# Antibody substitutions against a Micromonospora PH domain

The target is a PH domain-containing protein from Micromonospora, and the sequence shown may be just one domain of it. Its site consists of strands and loops beside a short helix, and the binder is an antibody Fv with VH and VL chains.

Target: MASTALTADHLHIRFTAGERMWIRREHLTVPLTAVRDATAVTEPLRLARGARSGLAVSGFVKIGTWGVLGGPRQLVSARAGQPGLHLTVDRAVTGYDEILLSDPTAPTVADAIRHATRSRP

Starting design: VH: EVQLQQPGPVLVKPGASVRMSCKASGYTFTDYPMNWVKQSHGKSLEWIGIILPDDGRTKYNQKFKGKATLTVDTSSSTAYMELNSLTSEDSAVYYCTRMVFAINPEDLTAYWGQGTSVTVSS VL: DVVLTQTPLSLPVNIGDQASISCKSTKSLVDSYGNTYLDWYLQKPGQSPQLLIYLASNRASGVPDRFSGSGSGTDFTLKISRVEAEDLGVYYCFQHGDPFTFGSGTKLEIK

A model of the two together, with the target as the first chain:
């Protein structure tokens, strides 16, 4: 699964070797000023919507970009049976409207992101 | 040239276990899920389960939970299936297959091994 | 569980005939974005299955244009416009909408 590291100013996302093929990058660095919302969700797999470029196996795994023909552009690395992080982000800065990542620690990470973004004016 | 190599026929006794291999070549093994399929003599195909080689995560057909175990060895690009507690009902041809689950130019067809014939006899 | 019913179970033809094979699902295979999780396979005698059609209507690489797939929802059809000897074998529909199941098969054979 993709991994996250939260600093004072940035969320760093790193993709596994198996994810890089579909996501077409090794990492994404998201400035916290570009994060509009961060929530934990129980089934991030279900939130991927629209036309895709990437891997999709129903009820199992989705890795790549959704919304390629319209709607929100989503960066997705989601697996069944895992909670996940759902981020709404600034498209001009990140290239995406949303980020969906399976993460067993998603509630803690989402809270930490929300806390860090709320301490800004 | 994607290839999935499976061993030739095996003969096993009831109650034993068998472990069969599926060696992948011609693509990056960790990029794609691997499926296993059973075909009994003159019968339809049954999906057994799927494994994601990147993290070893599996999903099984309910009928095969407890019967089949899927694993991978990423260093050798090889998928494995083990069948336990064999009975005559397990006599079949077993295929590994990389099915079409992605949208890109490299994923416009499926690849199947030639199958391993398992015969369970007393 | 999703059941796929194929008709006919056996389809005798002459070379050059048009052939049509039906697959009916007990459950809709279409998602809210119009993706249809139904594929067609051909298993020639003594060979492993080969993909013909994926996502209801898309020909797999190397599949001749005499093969076409159609349908949506629960009713699907595979057509062969002019049967050739190399087309003989058993045709299976396959759904992967969760869980995954195969149809019972349709044997295409020479009269």

Residues are numbered sequentially along each chain. The site centres on target residues R52 to V61, with M21 and W22 on the helix and R79 on another strand. Each variant is compared with the working design, the best found up to that point. All structures and binding effects here are computed, and none is measured in a laboratory.

## VH K59G

Does VH K59G reduce the binder's predicted affinity for the target? Yes, it reduces it sharply. VH K59, in CDR-H2, hydrogen-bonds to the backbone of target G59 and rests against target F60. Glycine has no side chain for either job, which may explain the loss, but the variant cannot be placed on the target reliably enough to tell.

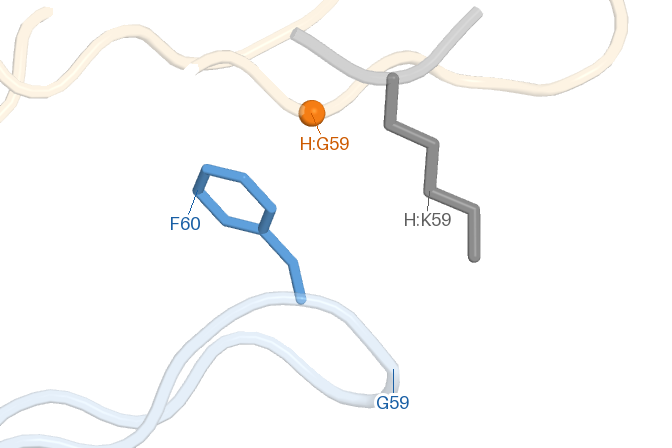
VH K59G beside target G59 and F60, with the old side chain in gray, the new one in orange and target residues in blue. In every panel, a dashed line is a polar contact in that particular model; the discussion ignores those that don't recur across predictions.

## VL D98S

Does VL D98S make the antibody a weaker binder in the model? Yes, much weaker. VL D98, in CDR-L3, lies against target S58, whereas the shorter, uncharged serine keeps no lasting contact. The aspartate's reach or charge may matter here, though this small contact hardly explains so large a drop.

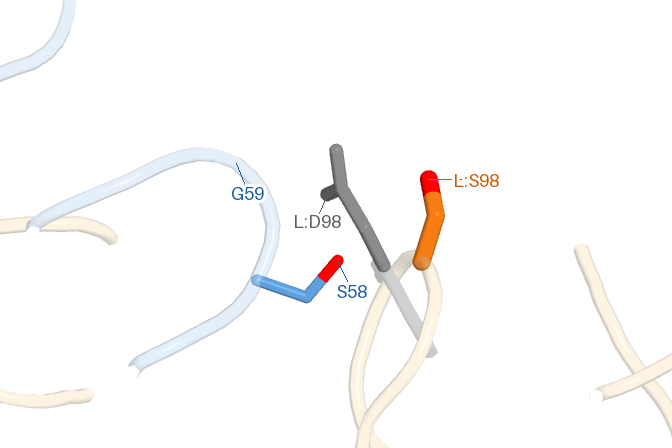
VL D98S with target S58 and G59.

## VH D31E

How is predicted binding affected by VH D31E? Positively. Both residues at this CDR-H1 position press against target M21 and hydrogen-bond through their backbone to target W22. Glutamate keeps the charge and adds a methylene group, which might fit methionine better, but the unchanged contacts leave the gain unexplained. VH E31 joins the working design.

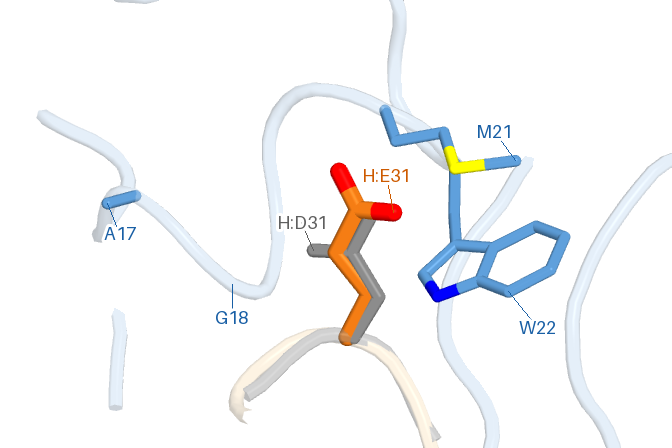
VH D31E with target A17, G18, M21 and W22.

## VH L108Q

What is the computed effect of VH L108Q on binding? Positive. Neither leucine nor glutamine at this CDR-H3 position stays in contact with the target. The polar side chain may suit the loop's shape or its exposure to solvent, so any benefit is presumably indirect. VH Q108 is carried forward alongside VH E31.

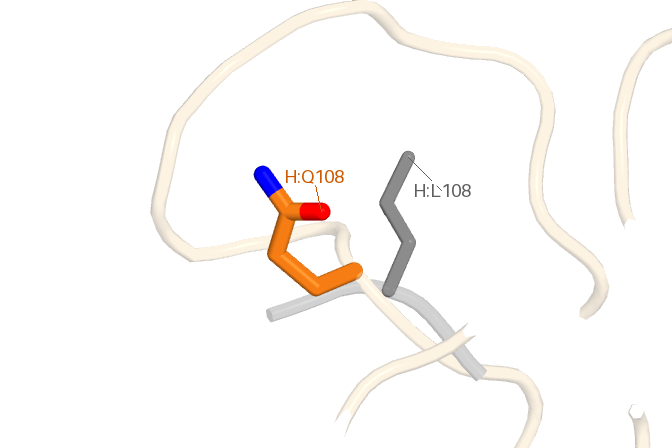
VH L108Q, with no target residue near enough to be drawn.

## VH D55W

Is the VH D55W variant a predicted improvement over the working design? No, it is a long step backward. VH D55, in CDR-H2, forms a salt bridge with target R79. Tryptophan instead lies against target F60 and R79, while nearby VH R57 loses its packing on target R79 and Q82. An aromatic surface seems a poor exchange for the charge pair, and its bulk may disturb the loop.

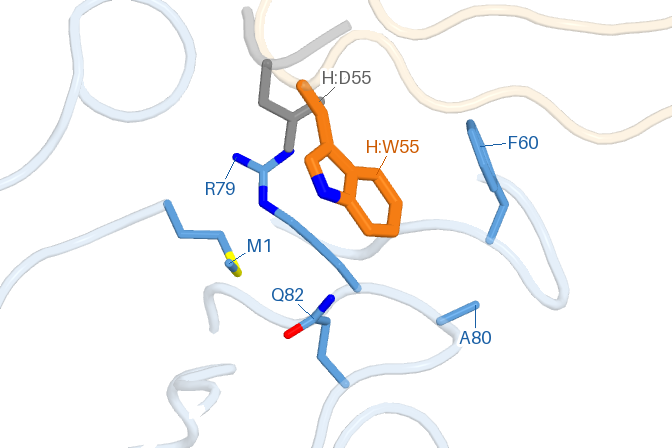
VH D55W with target M1, F60, R79, A80 and Q82.

## VH I51Y

Does VH I51Y reduce the modelled affinity? Yes, greatly. VH I51, in CDR-H2, only grazes target F60, and tyrosine makes no persistent contact. Elsewhere, hydrogen bonds disappear between VH E31 and target W22, VH K59 and target G59, and VH F101 and target A56. New contacts, including a salt bridge from VH E31 to target R20, do not compensate. The larger ring probably shifts the binding loops.

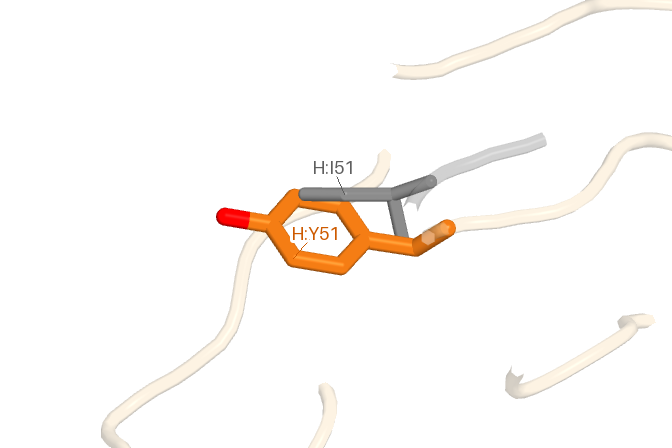
VH I51Y, which has no target residue close enough to show.

## VH P33R

Does VH P33R make this a weaker predicted binder? Yes, far weaker. VH P33, in CDR-H1, sits against target L55, a compact ring meeting a nonpolar side chain. Arginine is long and charged and removes proline's restraint on the backbone. Any of these differences could be responsible, since the model finds no dependable binding arrangement for the variant.

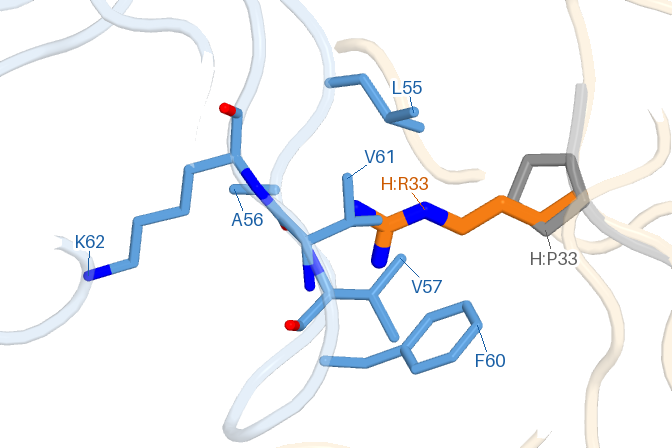
VH P33R laid onto the earlier design's pose, with target L55, A56, V57, F60, V61 and K62.

## VH I51F

How does VH I51F affect computed binding? Negatively, and by a wide margin. Like tyrosine, phenylalanine gives up the light touch on target F60. VH K59 again loses its hydrogen bond to target G59, and VH R57 leaves target Q82, although VH E106 gains a salt bridge with target R24. Since both rings fare badly, aromatic bulk is a likelier cause than tyrosine's hydroxyl.

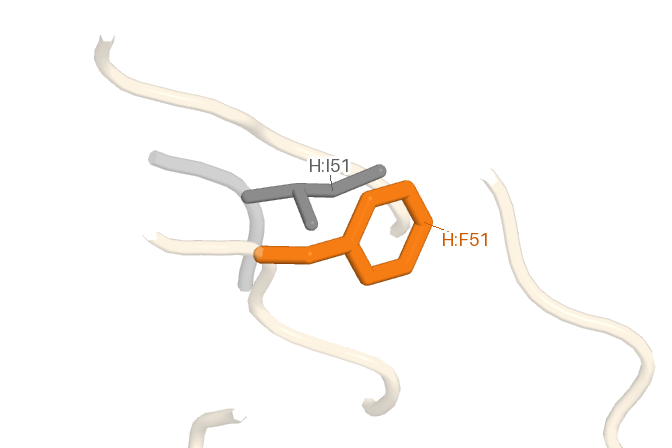
VH I51F, with no target residue within drawing range.

## VH K59A

What is the predicted effect of VH K59A on binding? Negative, and strongly so. Alanine still meets target F60 but cannot make lysine's hydrogen bond to the backbone of target G59. A new bond from VH R57 to the backbone of target A80 does not make up for it. Together with the glycine variant, this suggests that lysine's long reach and amino group matter.

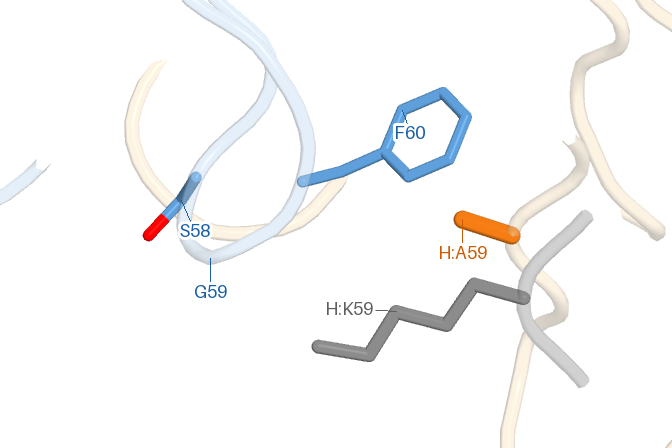
VH K59A with target S58, G59 and F60.

## VH I103G

Does the VH I103G variant improve on the working design's predicted binding? No, it is about on par. VH I103, in CDR-H3, leans on target R52. Glycine loses that packing but makes a backbone-to-backbone hydrogen bond with target G54, as isoleucine does in the starting design, and VH R57 bonds to the backbone of target A80. The main chain may count for more than the side chain here. The working design keeps isoleucine.

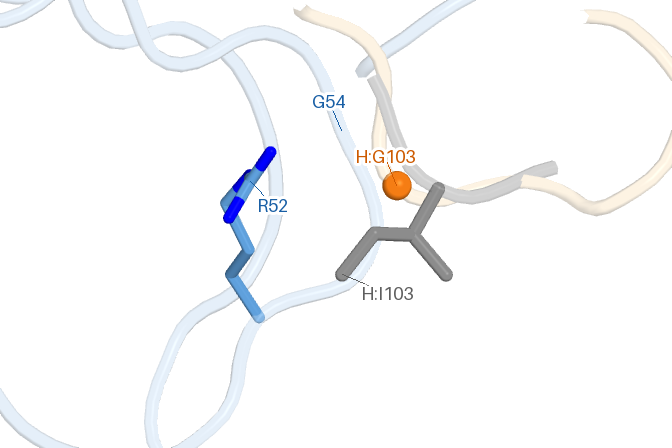
VH I103G with target R52 and G54.

## VH D55Y

Does VH D55Y lower the expected affinity for the target? Yes, it lowers it steeply. Tyrosine contacts target M1 and R79 and even hydrogen-bonds to that arginine, but the salt bridge is gone, and VH R57 again loses target Q82. The tyrosine and tryptophan results both suggest that this spot prefers a small, negatively charged side chain to a neutral ring.

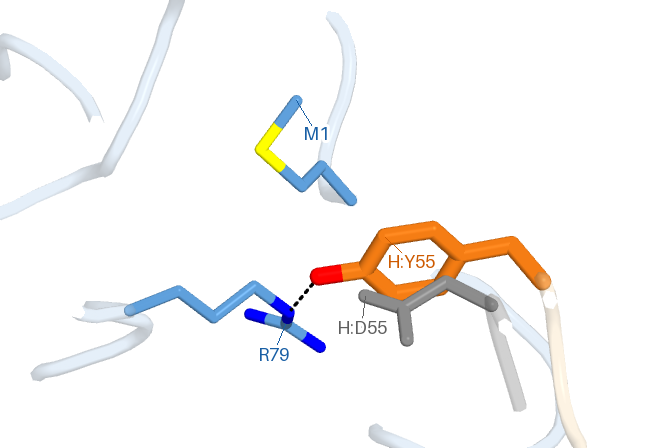
VH D55Y with target M1 and R79.

## VL D98S with VH E31 and Q108 in place

Does VL D98S weaken modelled binding now that the working design carries VH E31 and Q108? Yes, it is weaker, though the drop is smaller than before. Serine again loses the contact with target S58. The backbone of VL G97 gains a hydrogen bond to that residue, but VH K59 loses its bond to target G59. The aspartate may therefore help position both chains against this target loop.

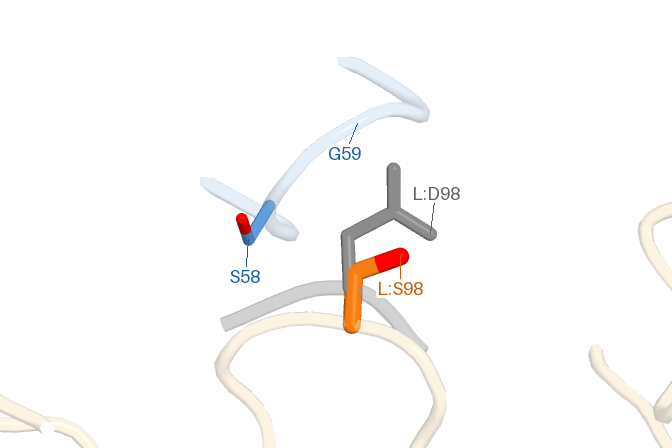
VL D98S with target S58 and G59 alongside.

## VH R57K

How is predicted binding affected by VH R57K? Negatively. VH R57, in CDR-H2, lies against target F60, R79 and Q82, despite sharing a positive charge with R79. Lysine keeps the charge but only brushes target F60 and Q82. Arginine's broad, flat guanidinium group probably supplies packing that the slimmer lysine cannot.

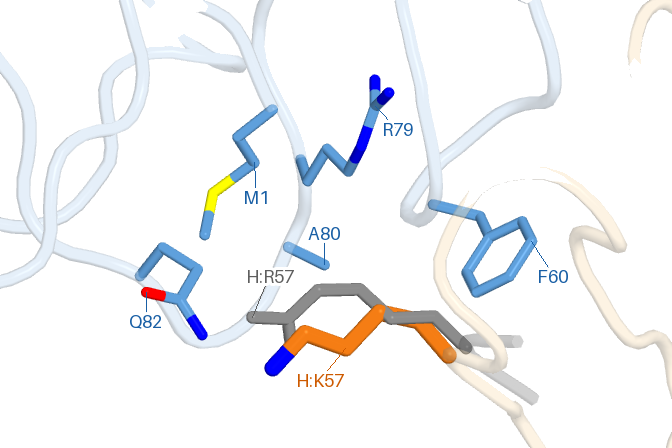
VH R57K with target M1, F60, R79, A80 and Q82.

## VL N35Y

What, is the modelled effect of VL N35Y on binding? Positive. VL N35, in CDR-L1, only skims target G50 and R52. Tyrosine reaches farther, packing against target A51 and R52 and hydrogen-bonding to the backbone of R52. VL Y33 exchanges target R49 for A51, and VH F101 loses its backbone hydrogen bond to target R52. The ring appears to fill underused space, outweighing that loss, and VL Y35 is kept.

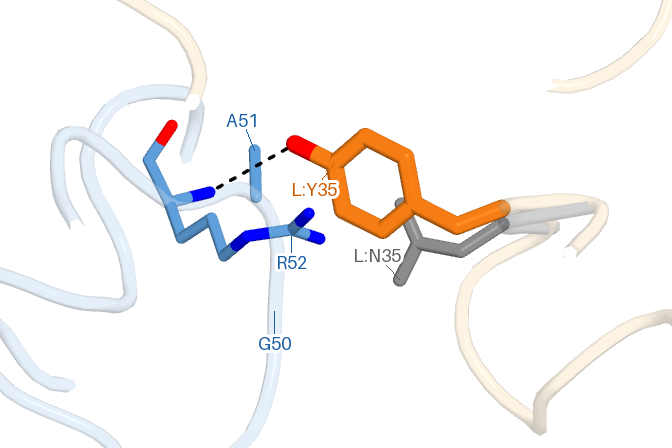
VL N35Y with target G50, A51 and R52.

## The resulting design

The best design overall combines VH D31E, VH L108Q and VL N35Y. It is predicted to bind far better than the starting design, and its interface is modelled with confidence.

Final design: VH: EVQLQQPGPVLVKPGASVRMSCKASGYTFTEYPMNWVKQSHGKSLEWIGIILPDDGRTKYNQKFKGKATLTVDTSSSTAYMELNSLTSEDSAVYYCTRMVFAINPEDQTAYWGQGTSVTVSS VL: DVVLTQTPLSLPVNIGDQASISCKSTKSLVDSYGYTYLDWYLQKPGQSPQLLIYLASNRASGVPDRFSGSGSGTDFTLKISRVEAEDLGVYYCFQHGDPFTFGSGTKLEIK

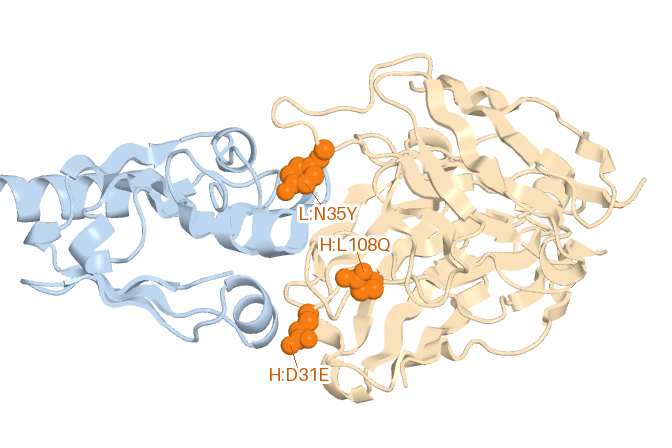
The whole final complex, with the target in pale blue, the binder in pale orange and the side chains that differ from the start as orange spheres.

## What this target wants from a binder

The predictions favor a CDR-H2 with acidic residues at VH 54 and 55 to pair with target R79, arginine at VH 57 for broad packing, and lysine at VH 59 to reach the backbone of target G59. They also favor aspartate at VL 98 against target S58, tyrosine at VL 35 against target A51 and R52, glutamate at VH 31 by the helix, and glutamine at VH 108, away from the target.

In the modelled complex, nonpolar residues cover the target's hydrophobic strands: VH P33 on L55, VH F101 and VL F100 on V57, and VH I50 and L52 on F60. VH Y32 and A102 meet target W22. Of these, only VH P33 is varied here. CDR-H3 also pairs its backbone with target G54 and A56, and VH 103 tolerates losing its side chain.

The predictions argue against aromatic rings at VH 51 or 55, arginine at VH 33, lysine at VH 57, and shortening VH K59 or VL D98. Added bulk is favored at VL 35, where it extends a marginal contact and brings a hydrogen bond, while the existing charged contacts around target S58 to F60 and R79 appear best preserved.